# Reshaping a nanobody interface against YgiN

The target is the quinol monooxygenase YgiN from Propionibacteriales.

Target sequence: MIVVHAVLRSRPERRMETVAALIAMQHAVRTNDDGCLHYAFVADLEDDCLFTCVEEWTDLDALREHLASPHMAALDAVLADTAEGPADIRVFEAVPTEITPV

The site spans a helical stretch, a neighbouring strand and the loop leading into it. Target L60, L63 and L67 on the helical side and I89 and V91 on the strand form a hydrophobic patch, bordered by the charged D61, R64, D76 and E93.

Starting nanobody: EVQLVESGGGLVQPGGSLRLSCAASRFTSRIFFMYWVRQAPGKGLEWVSEIFVYIGSAKYPDSVKGRFTISRDNAKNTLYLQMNSLRPEDTAVYYCAAATAGGPYVLDGGPDYRGQGTLVTVSS

Numbering runs sequentially along each chain rather than by an antibody scheme, and residues belong to the nanobody unless marked as the target's. All structures and binding outcomes here come from computation, not from measurement.

At the start, F32 and F33 in CDR1 and F52, Y54 and I55 in CDR2 cover the patch, while R30, E50 and K59 pair with charges around it. Each variant is compared with the baseline, the best design so far, and its substitutions carry forward only if it becomes the new baseline.

## R30F + F32L + P104G

The predicted effect is strongly negative. In the baseline, R30 forms a salt bridge with target D76, F32 rests on target L67 and I89, and P104 in CDR3 grazes target R64. Losing a charge and an aromatic ring may both matter, but the variant cannot be placed reliably, so its contacts are unknown.

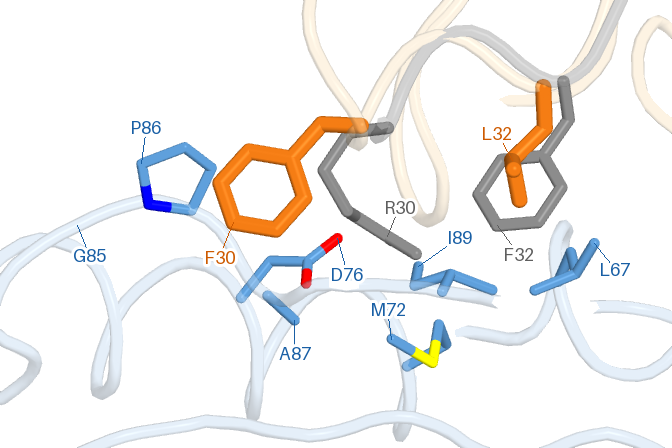
R30F and F32L near target L67, D76 and I89, with old side chains gray, new ones orange and target residues blue. Here and below, any dashes link polar atoms that lie close in one sampled model; the discussion ignores those that don't recur across predictions.

## R30K + F32P + F52S

This variant has a large negative predicted effect and no dependable pose. Lysine keeps the charge facing target D76, but proline constrains the CDR1 backbone, and serine is probably too small and polar to replace F52 against target L60, L63 and V91.

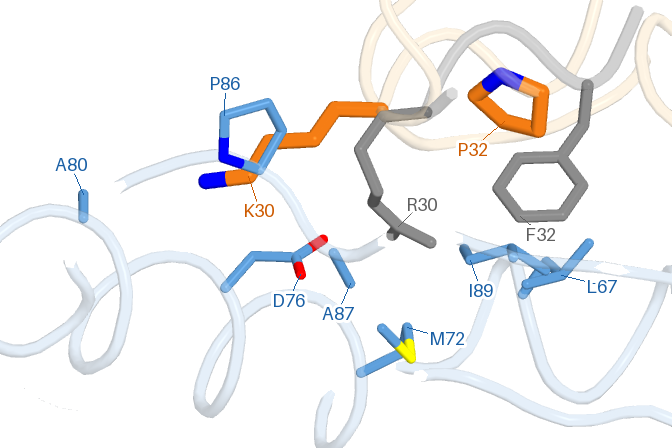
R30K and F32P beside target L67, D76 and I89.

## R30E + E50Y + G102E

The prediction is sharply negative, with the binding geometry unresolved. E30 would face the like charge of target D76, and tyrosine cannot reproduce the salt bridge from E50 to target R64. G102E adds an acid where CDR3 skims target L67 and A68.

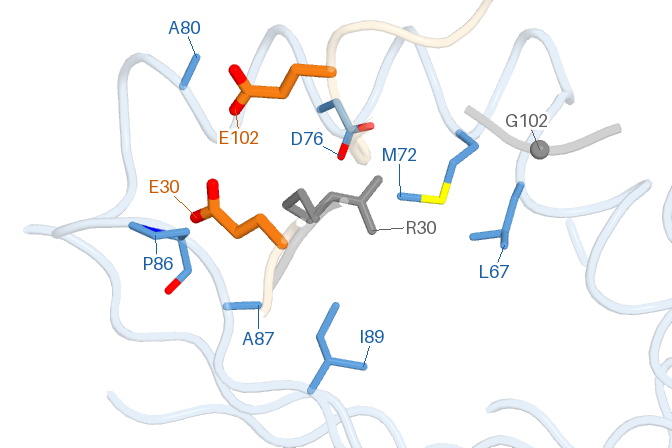
R30E and G102E overlaid on the baseline pose, near target L67, M72 and D76.

## F32M + Y54N + I55K

The computed effect is heavily negative, and no credible complex emerges. F32 and Y54 share target I89 in the baseline, while I55 lies against target V91 and E93. Removing the rings and adding polar groups plausibly leaves the hydrophobic strand poorly covered.

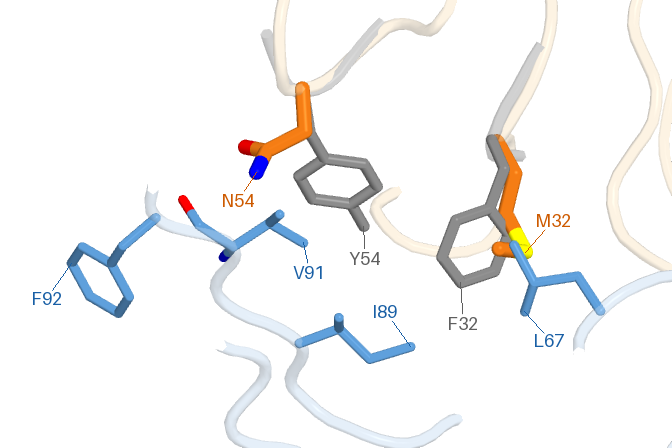
F32M and Y54N overlaid on the baseline pose, with target L67, I89 and V91.

## S29V + Y54M + G102I

Together these have a strongly negative predicted effect, leaving the pose uncertain. Valine lacks the hydroxyl that may supply the hydrogen bond from S29 to the backbone of target A87. Methionine replaces a flat ring on target I89 and V91 with a flexible chain, and isoleucine may crowd CDR3.

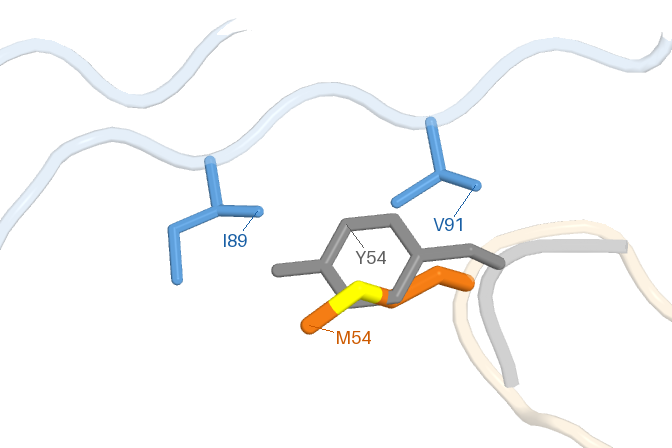
Y54M beside target I89 and V91.

## V53P + G103V

The modelled effect is large and negative, with no reliable placement. Neither V53 in CDR2 nor G103 in CDR3 touches the target consistently, so contacts do not explain it. Adding proline and removing glycine both restrict the backbone, which could distort the loops.

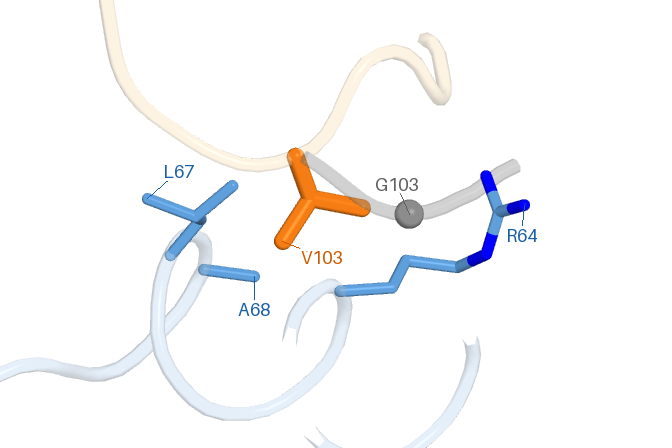
G103V overlaid on the baseline pose, near target R64, L67 and A68.

## Y54W + K59H

This pair is predicted to be strongly negative, and its new contacts cannot be assigned. Tryptophan may fit poorly where Y54 meets target I89 and V91. Mostly neutral histidine would ease the repulsion between K59 and target R64, but give up the salt bridge to target D61.

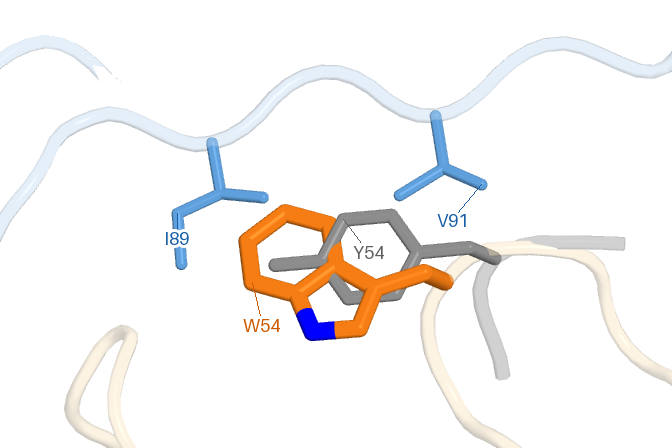
Y54W next to target I89 and V91.

## E50G + S57R + P104G

The computed outcome is markedly negative, without a trustworthy pose. E50G removes the acid paired with target R64, and P104G may loosen the loop nearby. Arginine adds length and charge where S57 in CDR2 only brushes target L60, but its own effect cannot be separated.

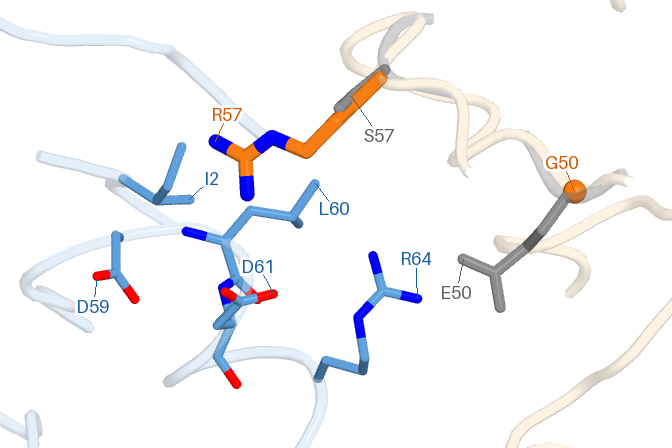
S57R and E50G overlaid on the baseline pose, with target L60, D61 and R64.

## R30T + F52L

A large negative effect is predicted, and the complex is poorly defined. Threonine cannot form a salt bridge with target D76. Leucine remains hydrophobic, but may not fill the space among target L60, L63 and V91 as a ring does.

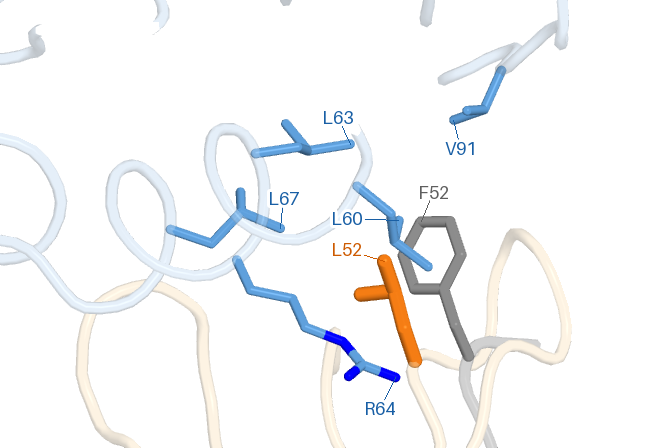
F52L among target L60, L63 and V91.

## F33W + S57K

The predicted effect is positive. W33 lies against target R64 and L67, just as F33 does. Where serine hardly reaches target L60, K57 packs against it and forms a salt bridge with target E93.

Lysine suits such a border because its hydrocarbon stem can cover a leucine while its charged tip meets an acid. The contacts point to K57, though the substitutions are not tested separately. Both enter the baseline.

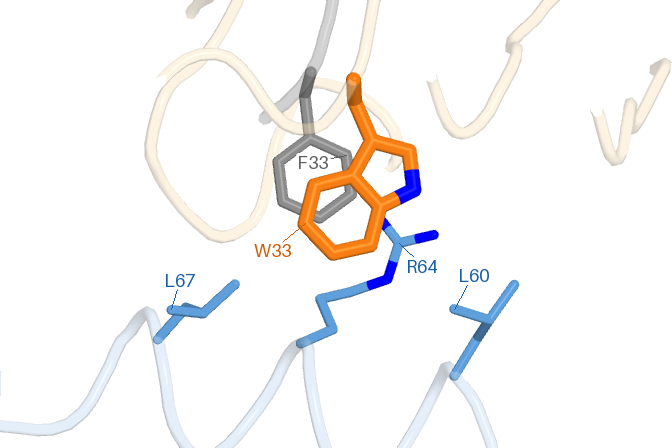
F33W beside target L60, R64 and L67.

## Y54L + G102M

Against the new baseline, the predicted effect is strongly negative, with no settled pose. Leucine removes the ring over target I89 and V91, and methionine adds bulk where G102 passes close to target R64 and A68. Either could spoil the fit.

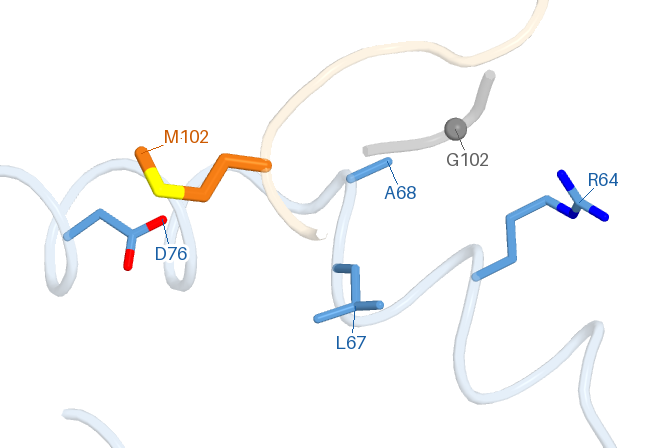
G102M overlaid on the baseline pose, near target R64, L67 and A68.

## R30I + W33Q

The prediction is steeply negative, and the variant's placement is unclear. Isoleucine forfeits the charge pairing with target D76, while polar glutamine is probably a poor substitute for a broad ring against target R64 and L67.

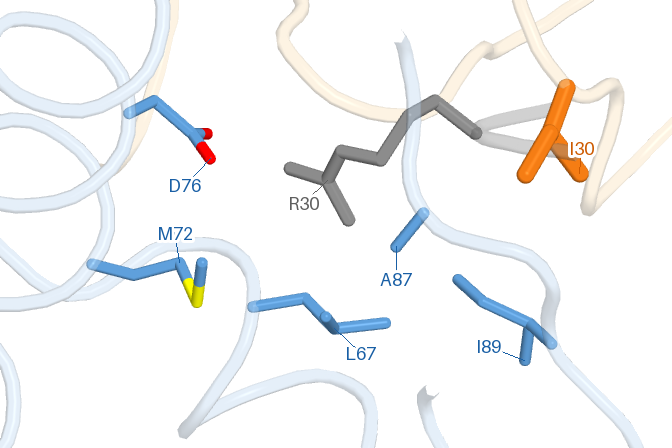
R30I overlaid on the baseline pose, near target D76, A87 and I89.

## I55L + A99F

Here the computed effect is positive. L55 keeps the contact with target V91 and exchanges target E93 for F92. In CDR3, A99 has no lasting contact, whereas F99 reaches target L67 and A68.

Nearby, G102 gains a backbone-to-backbone hydrogen bond with target L67, and W33 loses its contact with that leucine. CDR3 seems to take over part of the helical surface, although either substitution could drive the gain. This variant becomes the baseline.

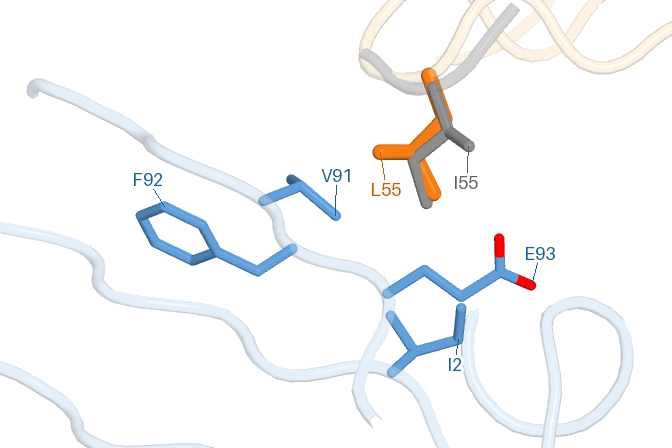
I55L beside target V91, F92 and E93.

## W33F + A58T + F99L

This combination also has a positive predicted effect. Restored F33 keeps the tryptophan's contacts with target L60 and R64 and regains target L67. L99 only skims target R64, L67 and A68, and position 58 makes no steady contact before or after.

Elsewhere, Y105 in CDR3 settles against target R64, while R30 loses its salt bridge to target D76. Smaller side chains at 33 and 99 may let the loops share the helix more comfortably. All three substitutions carry into the baseline.

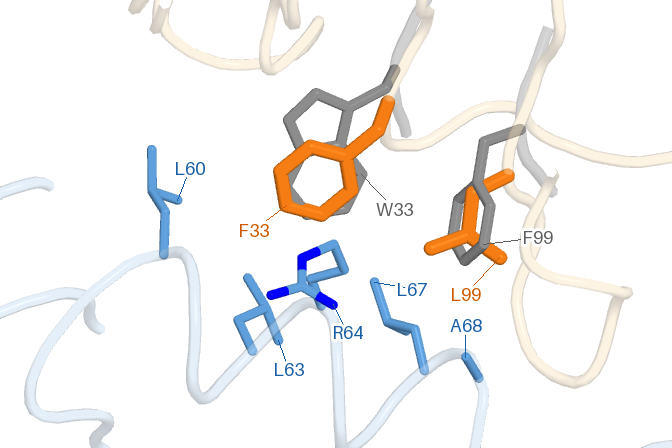
W33F and F99L with target L60, R64, L67 and A68.

## L99V + Y105E

The modelled effect is negative. V99 falls out of steady contact, and E105 merely grazes target A68 instead of covering target R64 as tyrosine does. An acid therefore need not pair with a nearby arginine. F33 also loses target L67, and K59 approaches the like charge of target R64. R30 regains its salt bridge with target D76, apparently without making up the difference.

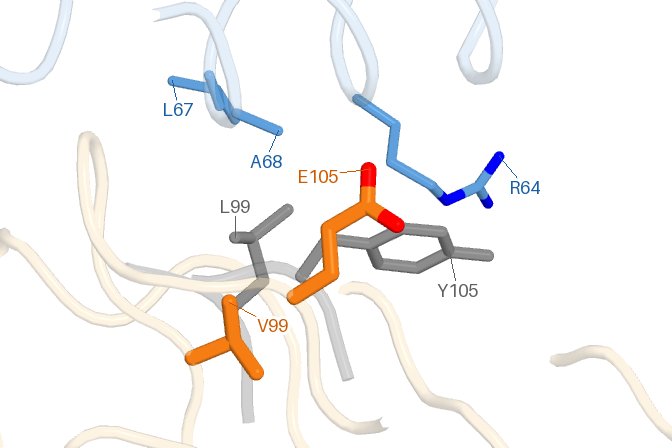
Y105E and L99V near target R64, L67 and A68.

## R30V + K59N + L99G

The predicted effect is negative and large. V30 loses the arginine's contact with target I89, N59 trades the salt bridge to target D61 for a light touch on target R64, and G99 has no stable contact.

CDR3 rearranges: T100 meets target L67, A101 moves from target M72 to A68, and G102 loses its backbone hydrogen bond. F33 leaves target L67, while L55 gains target F92. The new contacts seem a poor exchange for the old.

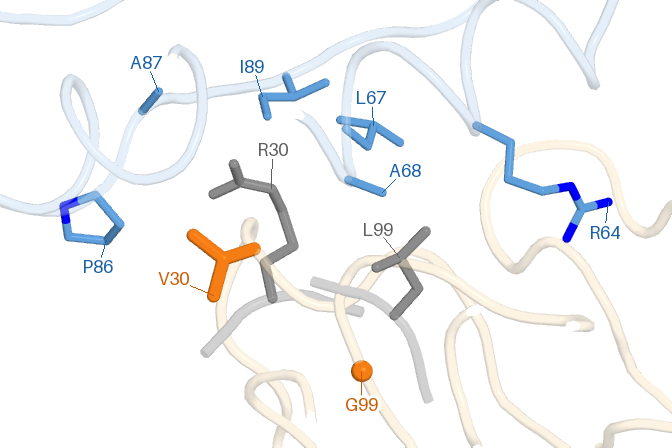
L99G and R30V with target R64, L67, A68 and I89.

## Y35G + E50L + L55V

The computed result is strongly negative, with no convincing pose. In this baseline E50 sits near the like charge of target D61, so removing it might look helpful. However, valine shortens the side chain on target V91, and glycine deletes the ring of Y35, which scarcely meets target R64 but may support the binding loops.

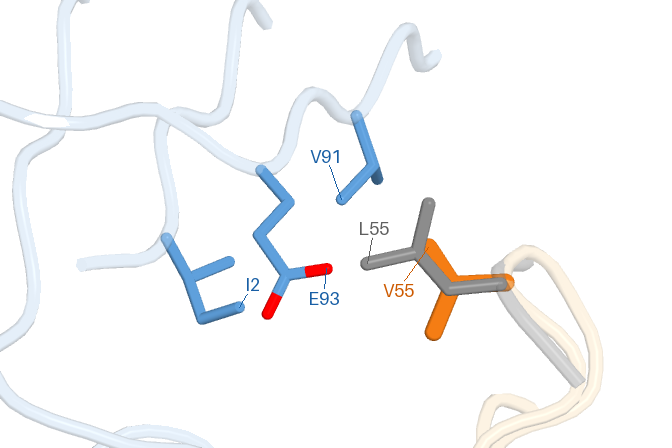
L55V overlaid on the baseline pose, beside target I2, V91 and E93.

## F33M + K57L + Y105W

These substitutions give a sharply negative prediction and an undetermined pose. Leucine might still cover target L60, but cannot replace the salt bridge from K57 to target E93. The other changes reshape the aromatic surface around target R64, which may add to the loss.

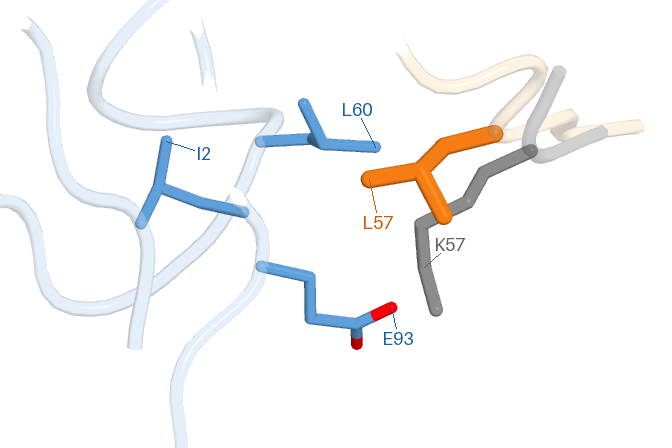
K57L near target I2, L60 and E93.

## Y35F + Y54W

The effect is predicted to be strongly negative. F35 packs more closely on target R64 than tyrosine does, but W54 keeps only target V91 and loses target I89. L55 gains target E93, and K59 moves near the like charge of target R64. Both variants containing Y54W fare badly, suggesting that a larger ring does not suit this spot, though neither isolates it.

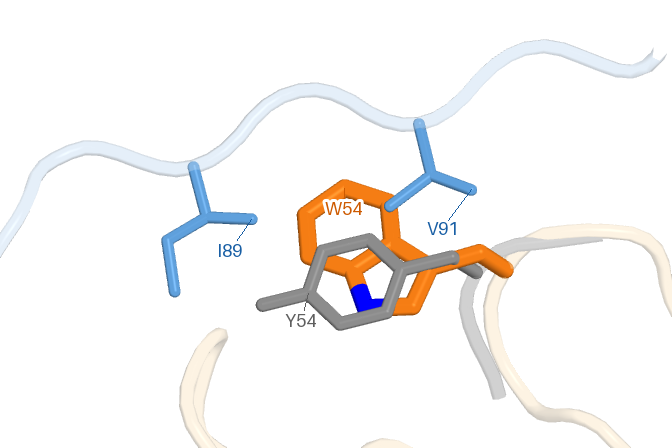
Y54W with target I89 and V91.

## The resulting design

The best design is the baseline produced by W33F + A58T + F99L. It differs from the start by I55L + S57K + A58T + A99L. The overall predicted effect is strongly positive, and the interface is modelled with confidence.

Final nanobody: EVQLVESGGGLVQPGGSLRLSCAASRFTSRIFFMYWVRQAPGKGLEWVSEIFVYLGKTKYPDSVKGRFTISRDNAKNTLYLQMNSLRPEDTAVYYCAALTAGGPYVLDGGPDYRGQGTLVTVSS

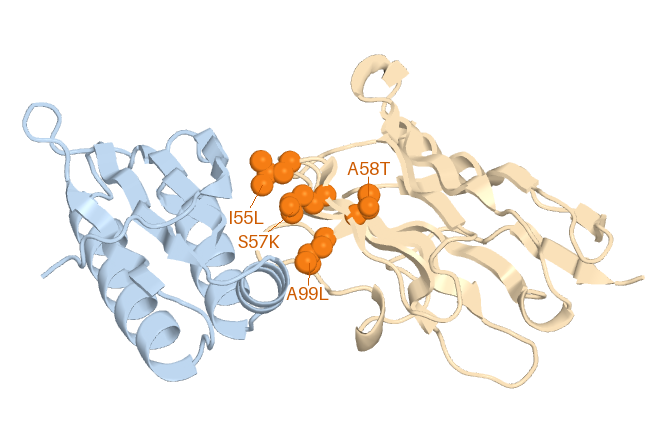
The whole final complex, with the target pale blue, the nanobody pale orange and side chains that differ from the start as orange spheres.

## What this target wants from a binder

The predictions favor aromatic cover for the hydrophobic patch: F32 on target L67 and I89, F33 on target L60, R64 and L67, F52 on target L60, L63 and V91, and Y54 on target I89 and V91. Aliphatic L55 adds to the cover on target V91.

At the rim, they favor lysines at 57 and 59, facing target E93 and D61 respectively. Arginine remains preferred at 30, even though it ends up against target I89 without its original salt bridge. In CDR3, the favored arrangement has a medium-sized hydrophobic residue at 99, A101 on target M72, G102 hydrogen-bonded to the backbone of target L67, and Y105 over target R64.

The predictions disfavor variants that replace the central rings with smaller or polar groups, put tryptophan at 54, remove the rim lysines, add prolines to the loops or enlarge the CDR3 glycines. Because every variant combines substitutions, these preferences are inferences about each position in the context of its neighbours.